# A minibinder against a bacterial plasmid stabilization system protein

The starting design is a 63-residue minibinder with a short N-terminal tail and two helices. Its target is a bacterial plasmid stabilization system protein.

Target sequence: MRILWHDAAVFELEEAALYYGGIDDELGQRFTTAAEIVIAEINARPELKRKFDGEARKARLKRFPYAIVYWIDGSDLRIIAVMHLHREPGYWHKRVE

Starting design: FKEYSPEVMAQLVPVRMAAVKAFREIRNAHKAGEITKKEKKEKMAEVKRLYFEEFKKILDAAQ

Predicted starting complex, target first:
């Protein structure tokens, strides 16, 4: 599928990667690798996860309190958020309006 | 929503690694007593600011 990013989702990915890298260099790398793995998995099997909020789906990163929030739009995979699981539910809703 | 090619996203890697290296150097300077906790916090914030400035340039150039 073609992968499209909301700019706020790219920002969230990079901010999380920097947060973990600021603690420990290897931890930052583990975070970005975990996100890449999940994005590849949802791109290969985009309907594996059930819809959780309207048409949006989420896939959790292993070992990190984050999920990739995404939307399937025809042949496009839209990355809405790289969401910390403790964020207020639905804070990303305006990104898909 | 924008398509960022793998090549564009790969450009972020060396910039992020440079920021992470700078964080390590700042942490080590604080542990060695060379800078205060306040100076460490200020230097970390500056590294983050410079990183996101470069981050925006890379994404904007991909348009």
């Amino acid at each position: 599928m073609r992968i499209l990013w909301h700019d706020a989702a790219v920002f969230e990915l990079e901010e999380a990667a920097l947060y973990y890298g600021g603690i420990d260099d290897e931890l930052g790398q583990r975070f970005t690798t975990a996100a890449e793995i999940v994005i590849a998995e949802i791109n290969a099997r985009p309907e594996l996860k059930r819809k959780f909020d309207g048409e949006a789906r989420k896939a959790r990163l292993k070992r990190f309190p984050y999920a990739i929030v995404y939307w399937i739009d025809g042949s496009d995979l839209r990355i809405i958020a790289v969401m910390h699981l403790h964020r207020e539910p639905g804070y990303w809703h305006k990104r898909v309006e | 929503f924008k398509e960022y090619s793998p090549e564009v996203m790969a450009q972020l890697v060396p910039v992020r690694m440079a920021a992470v290296k700078a964080f390590r150097e700042i942490r080590n300077a604080h542990k060695a007593g060379e800078i205060t906790k306040k100076e460490k916090k200020e230097k970390m914030a500056e590294v983050k600011r410079l990183y996101f400035e470069e981050f925006k340039k890379i994404l904007d150039a991909a348009q």

The binder's tail lies along the target strand carrying Leu4, Trp5 and His6, while its helices cover the target's helical surface. Binder Phe23, Tyr51, Phe52 and Phe55 rest on the stretch from target Val10 to Gly22. Around them, salt bridges join binder Arg16 to target Glu14, binder Lys48 to target Glu15, and binder Arg24 and Arg27 to target Asp25.

All structures and binding outcomes here are computed predictions, not measurements. Each variant carries one or more replacements in the binder and is compared with its parent, the best design up to that point.

## The helices and the tail

The V13K variant looks like a large improvement in predicted binding. Neither valine nor lysine at this first-helix position makes steady contact with the target, but the tail rearranges. Binder Lys2 and Tyr4 gain backbone hydrogen bonds with target Asp7 and Trp5, respectively, and binder Glu3 gains a salt bridge with target Arg78; these links are called the tail pairing below. Binder Phe1 meanwhile leaves target Leu4, Trp5 and Arg78. The pairing may account for the gain, though the contacts do not show how lysine promotes it. V13K is carried forward.

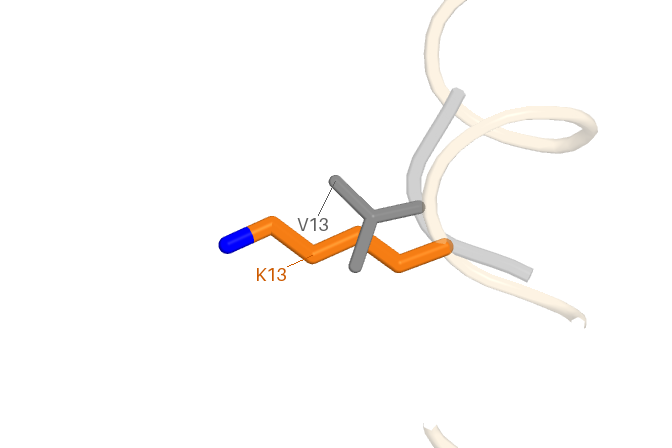
V13K, with the old side chain gray and the new one orange; target residues, blue in close-ups, are too distant to be drawn here. In every panel, a dashed line is a polar contact in that particular model; the text goes by what most predictions agree on, which may be fewer bonds.

The next replacement modeled is F52H, and it appears to impair binding severely. In the second helix, Phe52 lies against target Phe11, Glu14, Glu15 and Leu18. Histidine adds a hydrogen bond to Glu15 but loses Glu14 and Leu18. The tail also reverts, meaning that its pairing is lost and binder Phe1 returns to its starting partners. Either change could explain the cost in this parent.

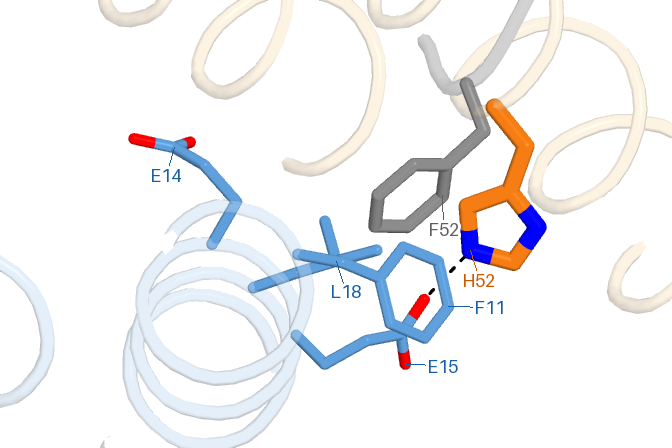
F52H beside target Phe11, Glu14, Glu15 and Leu18.

E3F with A19L leaves the binder's predicted hold on the target much looser than the parent's. In the tail, Phe3 spreads over target Leu4, Trp5, His6, Arg78 and Ile80 but cannot form glutamate's salt bridge with Arg78. In the first helix, Leu19 settles against target Leu18, which alanine only grazes. The added nonpolar contact brings no net benefit, and the two replacements cannot be judged separately.

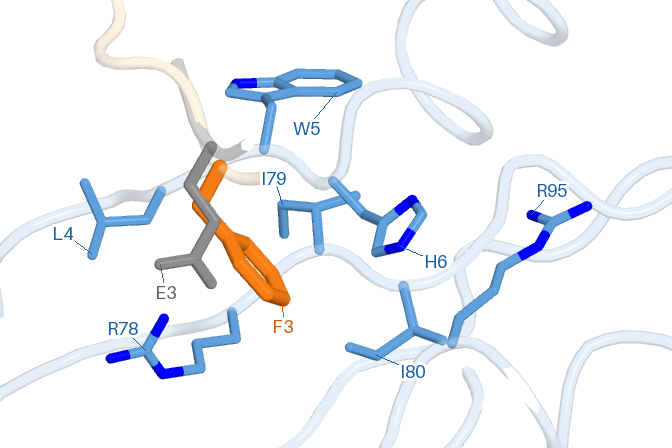
E3F among target Leu4, Trp5, His6, Arg78, Ile79, Ile80 and Arg95.

With M9Q and A19L introduced in the first helix, predicted affinity falls sharply. The parent's Met9 rests on target Trp5 and Val10, a nonpolar patch that may suit glutamine poorly. The variant cannot be placed reliably on the target, however, so its contacts are unknown, and A19L may share responsibility.

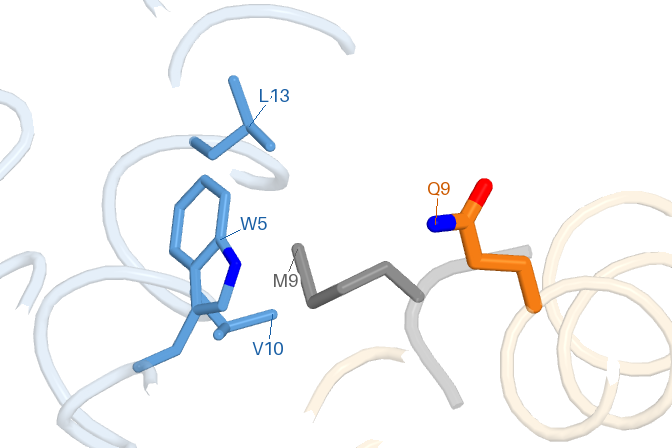
M9Q with target Trp5, Val10 and Leu13.

## Around target Glu14

Between Y51N and the parent, predicted binding strongly favors the parent. Tyr51, in the binder's second helix, hydrogen-bonds to target Glu14 and lies against both Glu14 and Leu18. Asparagine keeps the hydrogen bond and the Leu18 contact but no longer covers Glu14. Nearby losses include the salt bridge from binder Lys48 to target Glu15. Preserving the hydrogen bond seems insufficient when nothing compensates for the lost packing.

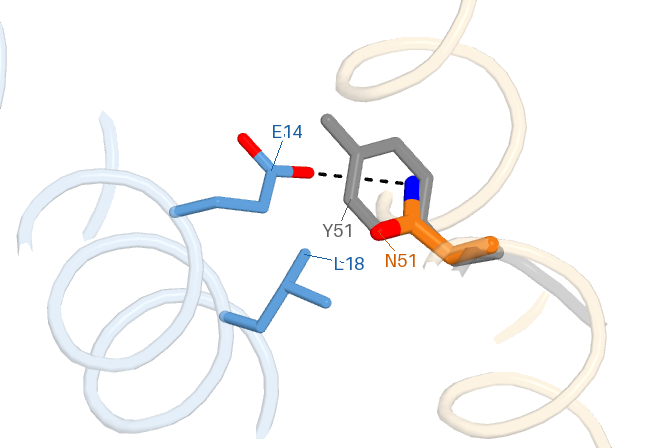
Y51N beside target Glu14 and Leu18.

The variant combining R16M and K40E looks like a large step backward in predicted binding. Methionine removes the charge through which binder Arg16 pairs with target Glu14, while the second replacement reverses a second-helix charge that has no steady target partner. A less positive binder may suit this acidic surface poorly, but the modeled placement is too uncertain to confirm that.

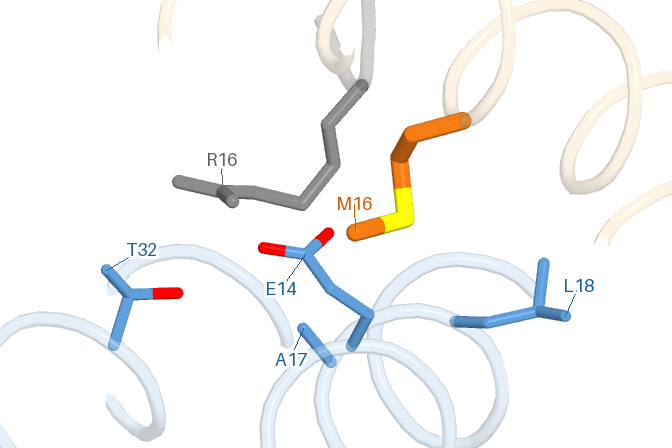
R16M with target Glu14, Ala17, Leu18 and Thr32.

## The target strand and the adjoining helical surface

Modeled on its own, F1Y appears to weaken binding greatly. The parent's Phe1 contacts only target His6. Tyrosine also reaches target Leu4, Trp5 and Arg78 and hydrogen-bonds to the backbone of Arg95, but the tail pairing is lost. This suggests that the alignment of the tail matters more than extra contact at its tip.

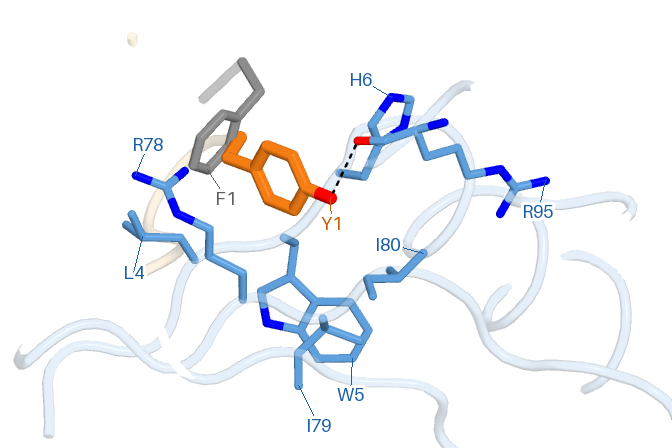
F1Y, with the old binder laid onto the new pose, near target Leu4, Trp5, His6, Arg78 and Arg95.

K2L with P6F loosens the predicted hold considerably. Binder Leu2 makes its backbone hydrogen bond with target Trp5 instead of Asp7, and binder Glu3 loses its salt bridge. At the start of the first helix, Phe6 fails to keep proline's contact with target Ile3. Either replacement could be unsettling the tail.

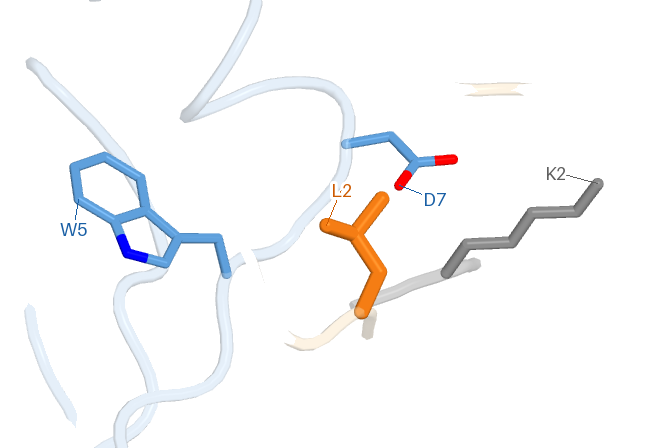
K2L near target Trp5 and Asp7, with the old binder overlaid on the new pose.

With K2Y and F55A in place, computed affinity drops steeply. Binder Tyr2 leans on target Asp7, but its backbone bond moves to Trp5 as the tail reverts. In the second helix, Ala55 is too short to maintain the contacts of Phe55 with target Val10, Phe11 and Glu14. Both losses plausibly contribute.

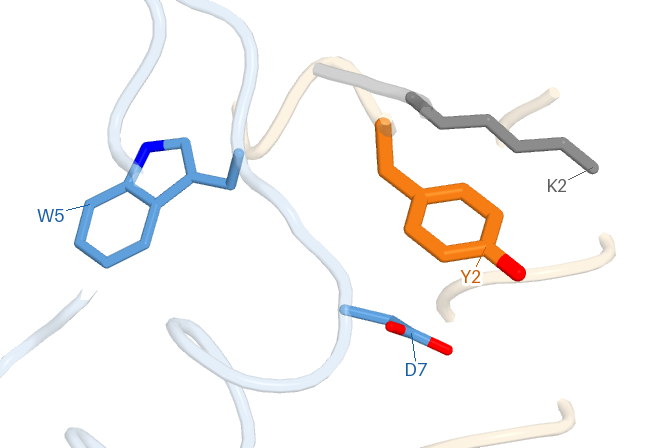
K2Y near target Trp5 and Asp7, with the old binder overlaid on the new pose.

Comparing F1L plus F23T with the parent gives the parent a wide predicted advantage. Binder Leu1 only brushes target His6. In the first helix, Thr23 retains little of the cover that phenylalanine gives target Leu18, Gly21 and Gly22, and binder Arg27 loses its links to target Gly21 and Asp25. Glycines leave a shallow surface that a broad ring probably fills better than threonine, although F23T is not tested alone.

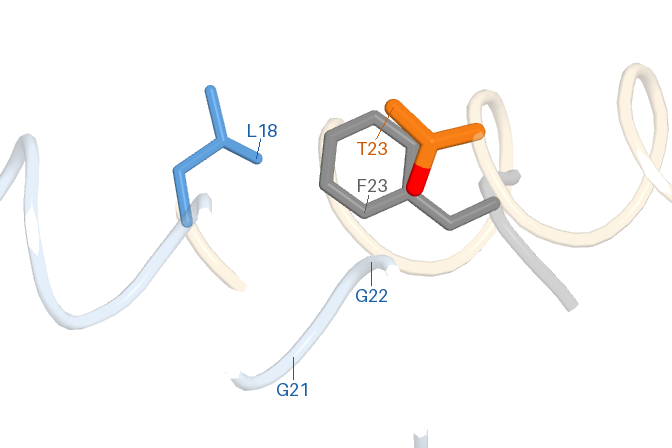
F23T facing target Leu18, Gly21 and Gly22.

The variant carrying E3D and P6A looks like a step backward in predicted binding. Binder Asp3 still touches target Leu4 but lacks the salt bridge with Arg78, perhaps because it has glutamate's charge without its reach. Binder Ala6 loses proline's contact with target Ile3, and the backbone bonds of the tail pairing also disappear. The share of each replacement is unresolved.

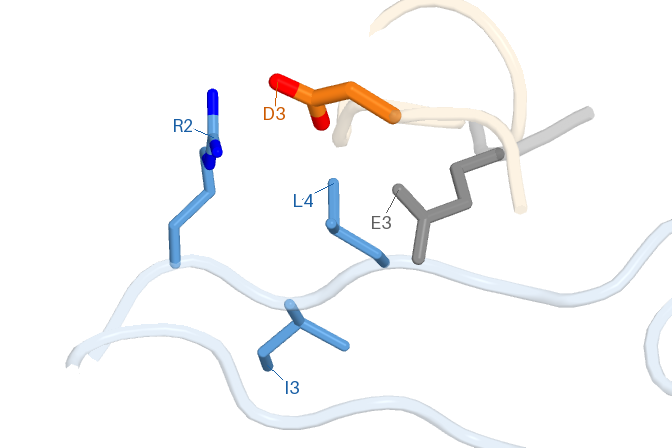
E3D near target Arg2, Ile3 and Leu4, with the old binder overlaid on the new pose.

## Around target Val10, Phe11 and Glu14

The replacement modeled here is F55M, which appears to impair binding substantially. Methionine keeps contact with target Phe11 and Glu14 but misses Val10, and the tail reverts. Hydrophobic character alone seems insufficient at binder position 55, where a rigid ring may seat the helix better than a flexible chain.

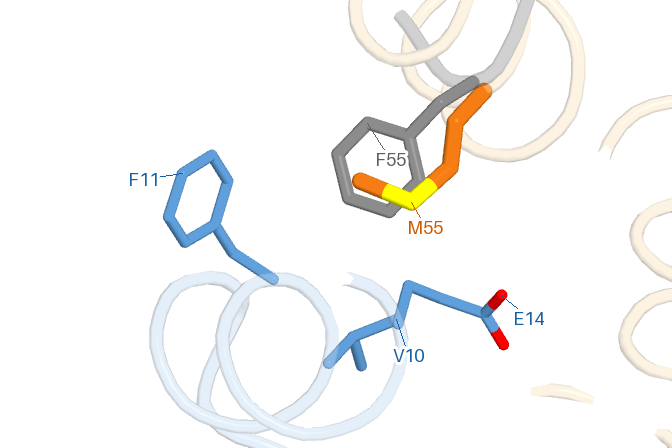
F55M beside target Val10, Phe11 and Glu14.

K2R with L12H leaves the expected hold far weaker than the parent's. Binder Arg2 forms a salt bridge with target Asp7, but its backbone bond shifts to Trp5 and the tail reverts. In the first helix, His12 keeps leucine's contact with target Glu14 and adds a hydrogen bond to it. The new polar interactions apparently do not repay what is lost.

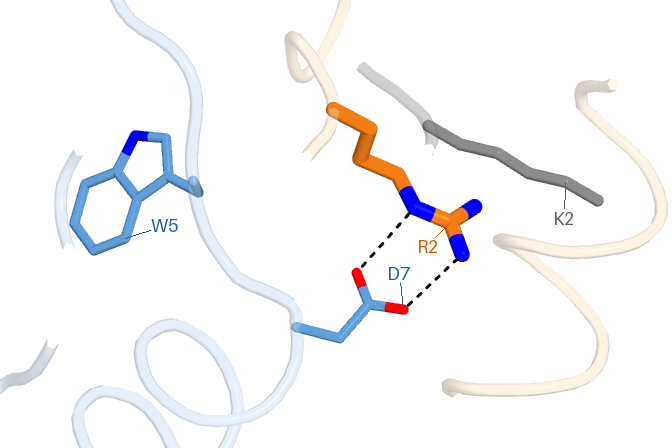
K2R near target Trp5 and Asp7, with the old binder overlaid on the new pose.

With L12Q and F55Y introduced, modeled affinity falls a long way. Binder Gln12 scarcely reaches target Glu14, against which leucine sits. Binder Tyr55 keeps target Val10 and Glu14 but loses Phe11, and the tail reverts. Both replacements add polarity where the parent has nonpolar packing, which may explain their joint cost.

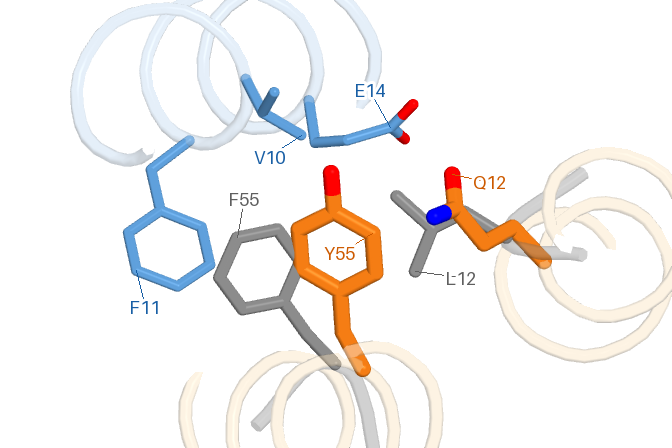
F55Y and L12Q with target Val10, Phe11 and Glu14.

## From target Phe11 to Thr32

Set against the parent, S5I with R27H is at a large predicted disadvantage. Arg27, in the binder's first helix, hydrogen-bonds to the backbone of target Gly21 and Gly22, lies against Ile23 and forms a salt bridge with Asp25. The shorter, mostly neutral histidine keeps none of these. Binder Ile5 loses serine's faint contact with target Ile3, and the tail reverts. Losing the arginine network is a plausible cause, but S5I may contribute too.

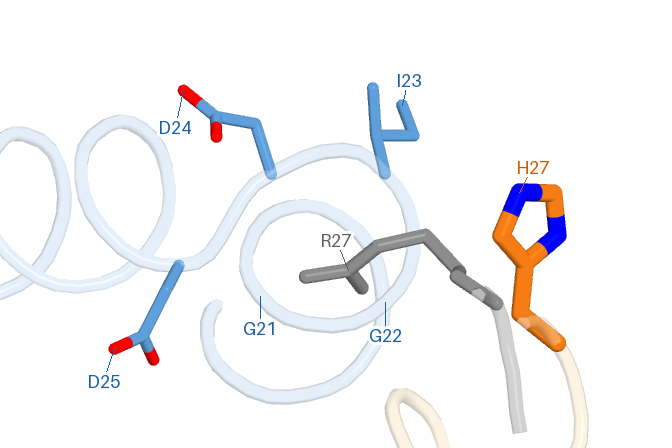
R27H with target Gly21, Gly22, Ile23, Asp24 and Asp25.

The variant with R16M and F52I looks like a major setback for predicted binding. Binder Met16 gives up the salt bridge with target Glu14 and only skims Ala17, Gly28, Gln29 and Thr32. Binder Ile52 retains target Phe11 but loses Glu14, Glu15 and Leu18. The tail reverts as well, so no single loss can be assigned the result.

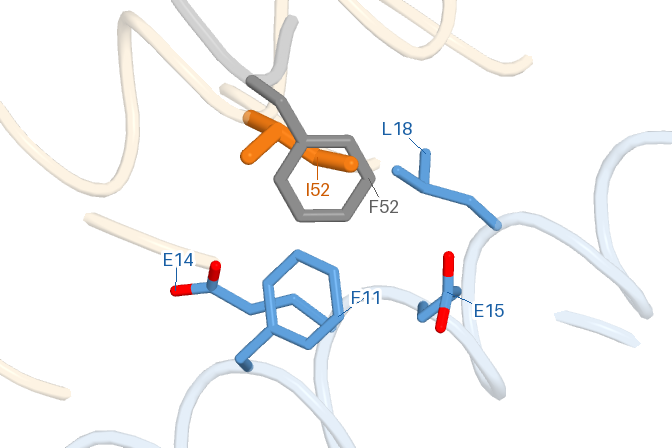
F52I beside target Phe11, Glu14, Glu15 and Leu18.

Modeled together, V20F and Y51A appear to enhance binding. In the binder's first helix, Val20 contacts only target Asp25, whereas Phe20 extends across Ala17, Leu18, Gly21, Asp25, Gly28 and Gln29. The small alanine and glycines there probably leave room for a ring. Binder Ala51 loses tyrosine's interactions with target Glu14 and just grazes Leu18.

Nearby, binder Phe55 trades target Val10 and Phe11 for Leu18, and binder Arg16 and Met17 gain target Thr32 and Gln29, respectively. Given the cost of Y51N, the new ring may compensate for the missing tyrosine, or alanine may let the helices settle differently; neither replacement is isolated. Both are carried forward with V13K as the new parent.

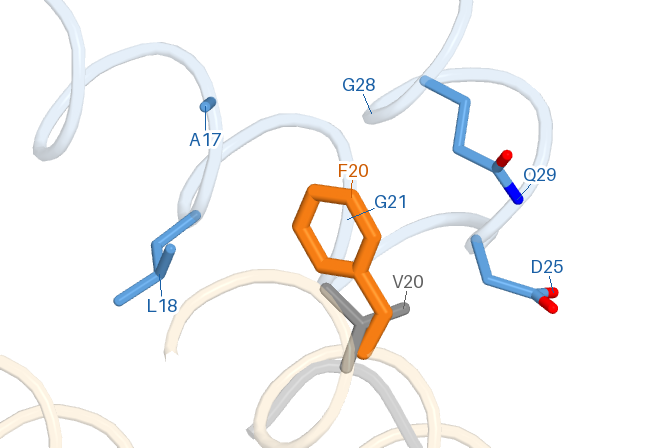
V20F among target Ala17, Leu18, Gly21, Asp25, Gly28 and Gln29.

M17L leaves the predicted hold about where it is in this parent. Methionine and leucine both rest against target Gln29 from the first helix, and binder Arg16 picks up target Ala17. Either nonpolar side chain seems adequate for this contact, and the parent is retained.

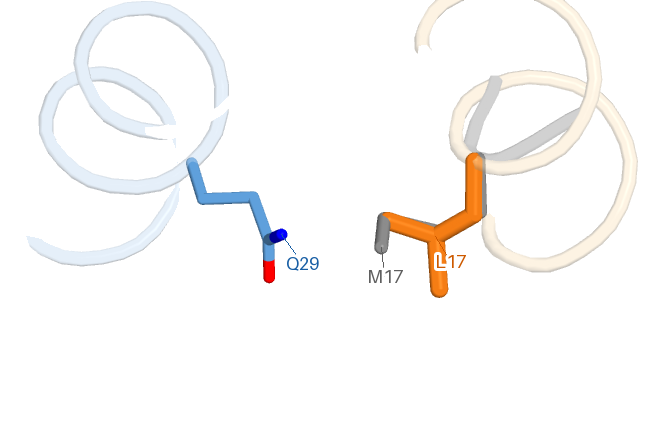
M17L beside target Gln29.

With F52E introduced, predicted affinity holds roughly steady. Glutamate gives up phenylalanine's contacts with target Phe11, Glu14 and Glu15 and only brushes Leu18. The contacts do not explain this tolerance, especially beside acidic target residues. The tail pairing survives here, unlike in the F52H and F52I variants, so the parent carrying Phe20 and Ala51 may depend less on position 52. F52E is not carried forward.

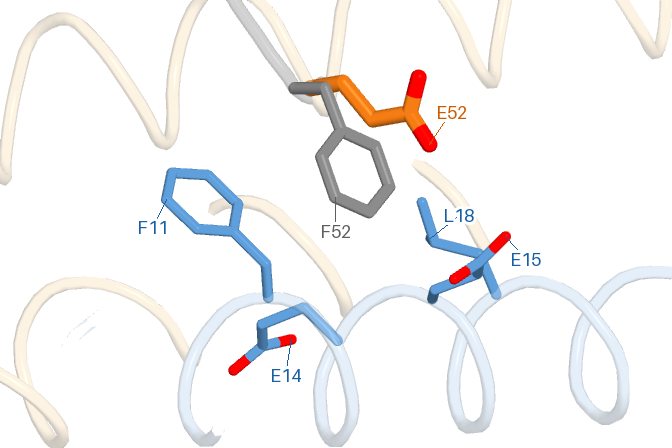
F52E beside target Phe11, Glu14, Glu15 and Leu18.

## The whole interface

The best design carries V13K, V20F and Y51A. It is predicted to bind far better than the starting design, and its interface is modeled with confidence.

Final design: FKEYSPEVMAQLKPVRMAAFKAFREIRNAHKAGEITKKEKKEKMAEVKRLAFEEFKKILDAAQ

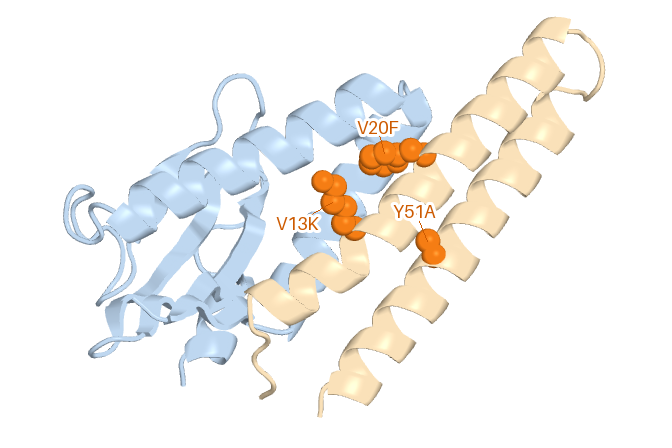
The final complex, with the target pale blue, the binder pale orange and the side chains changed by V13K, V20F and Y51A as orange spheres.

Along the target strand, the predictions favor a tail whose backbone pairs with target Trp5 and Asp7, with a glutamate at binder position 3 reaching target Arg78. Lysine at binder position 13 appears to support this arrangement indirectly. Every variant that loses the pairing fares worse, even when it gains other contacts.

On the helical surface, the predictions favor phenylalanine at binder positions 20 and 23, over target Leu18 and the nearby glycines, and at position 55, against target Glu14 and Leu18. The support for Phe20 comes only in combination with a small Ala51. The best design also keeps nonpolar Met9 and Leu12, and long positive side chains at positions 16, 24, 27 and 48 facing target Glu14, Glu15 and Asp25, although none of these is tested alone. Binder position 17 accepts methionine or leucine, while the need for Phe52 seems to depend on the parent.

The predictions argue against enlarging tail residues merely to add contact, replacing Phe55 with a flexible chain, removing the arginines that meet target Glu14 and Asp25, and giving up the ring at binder position 51 without new packing elsewhere.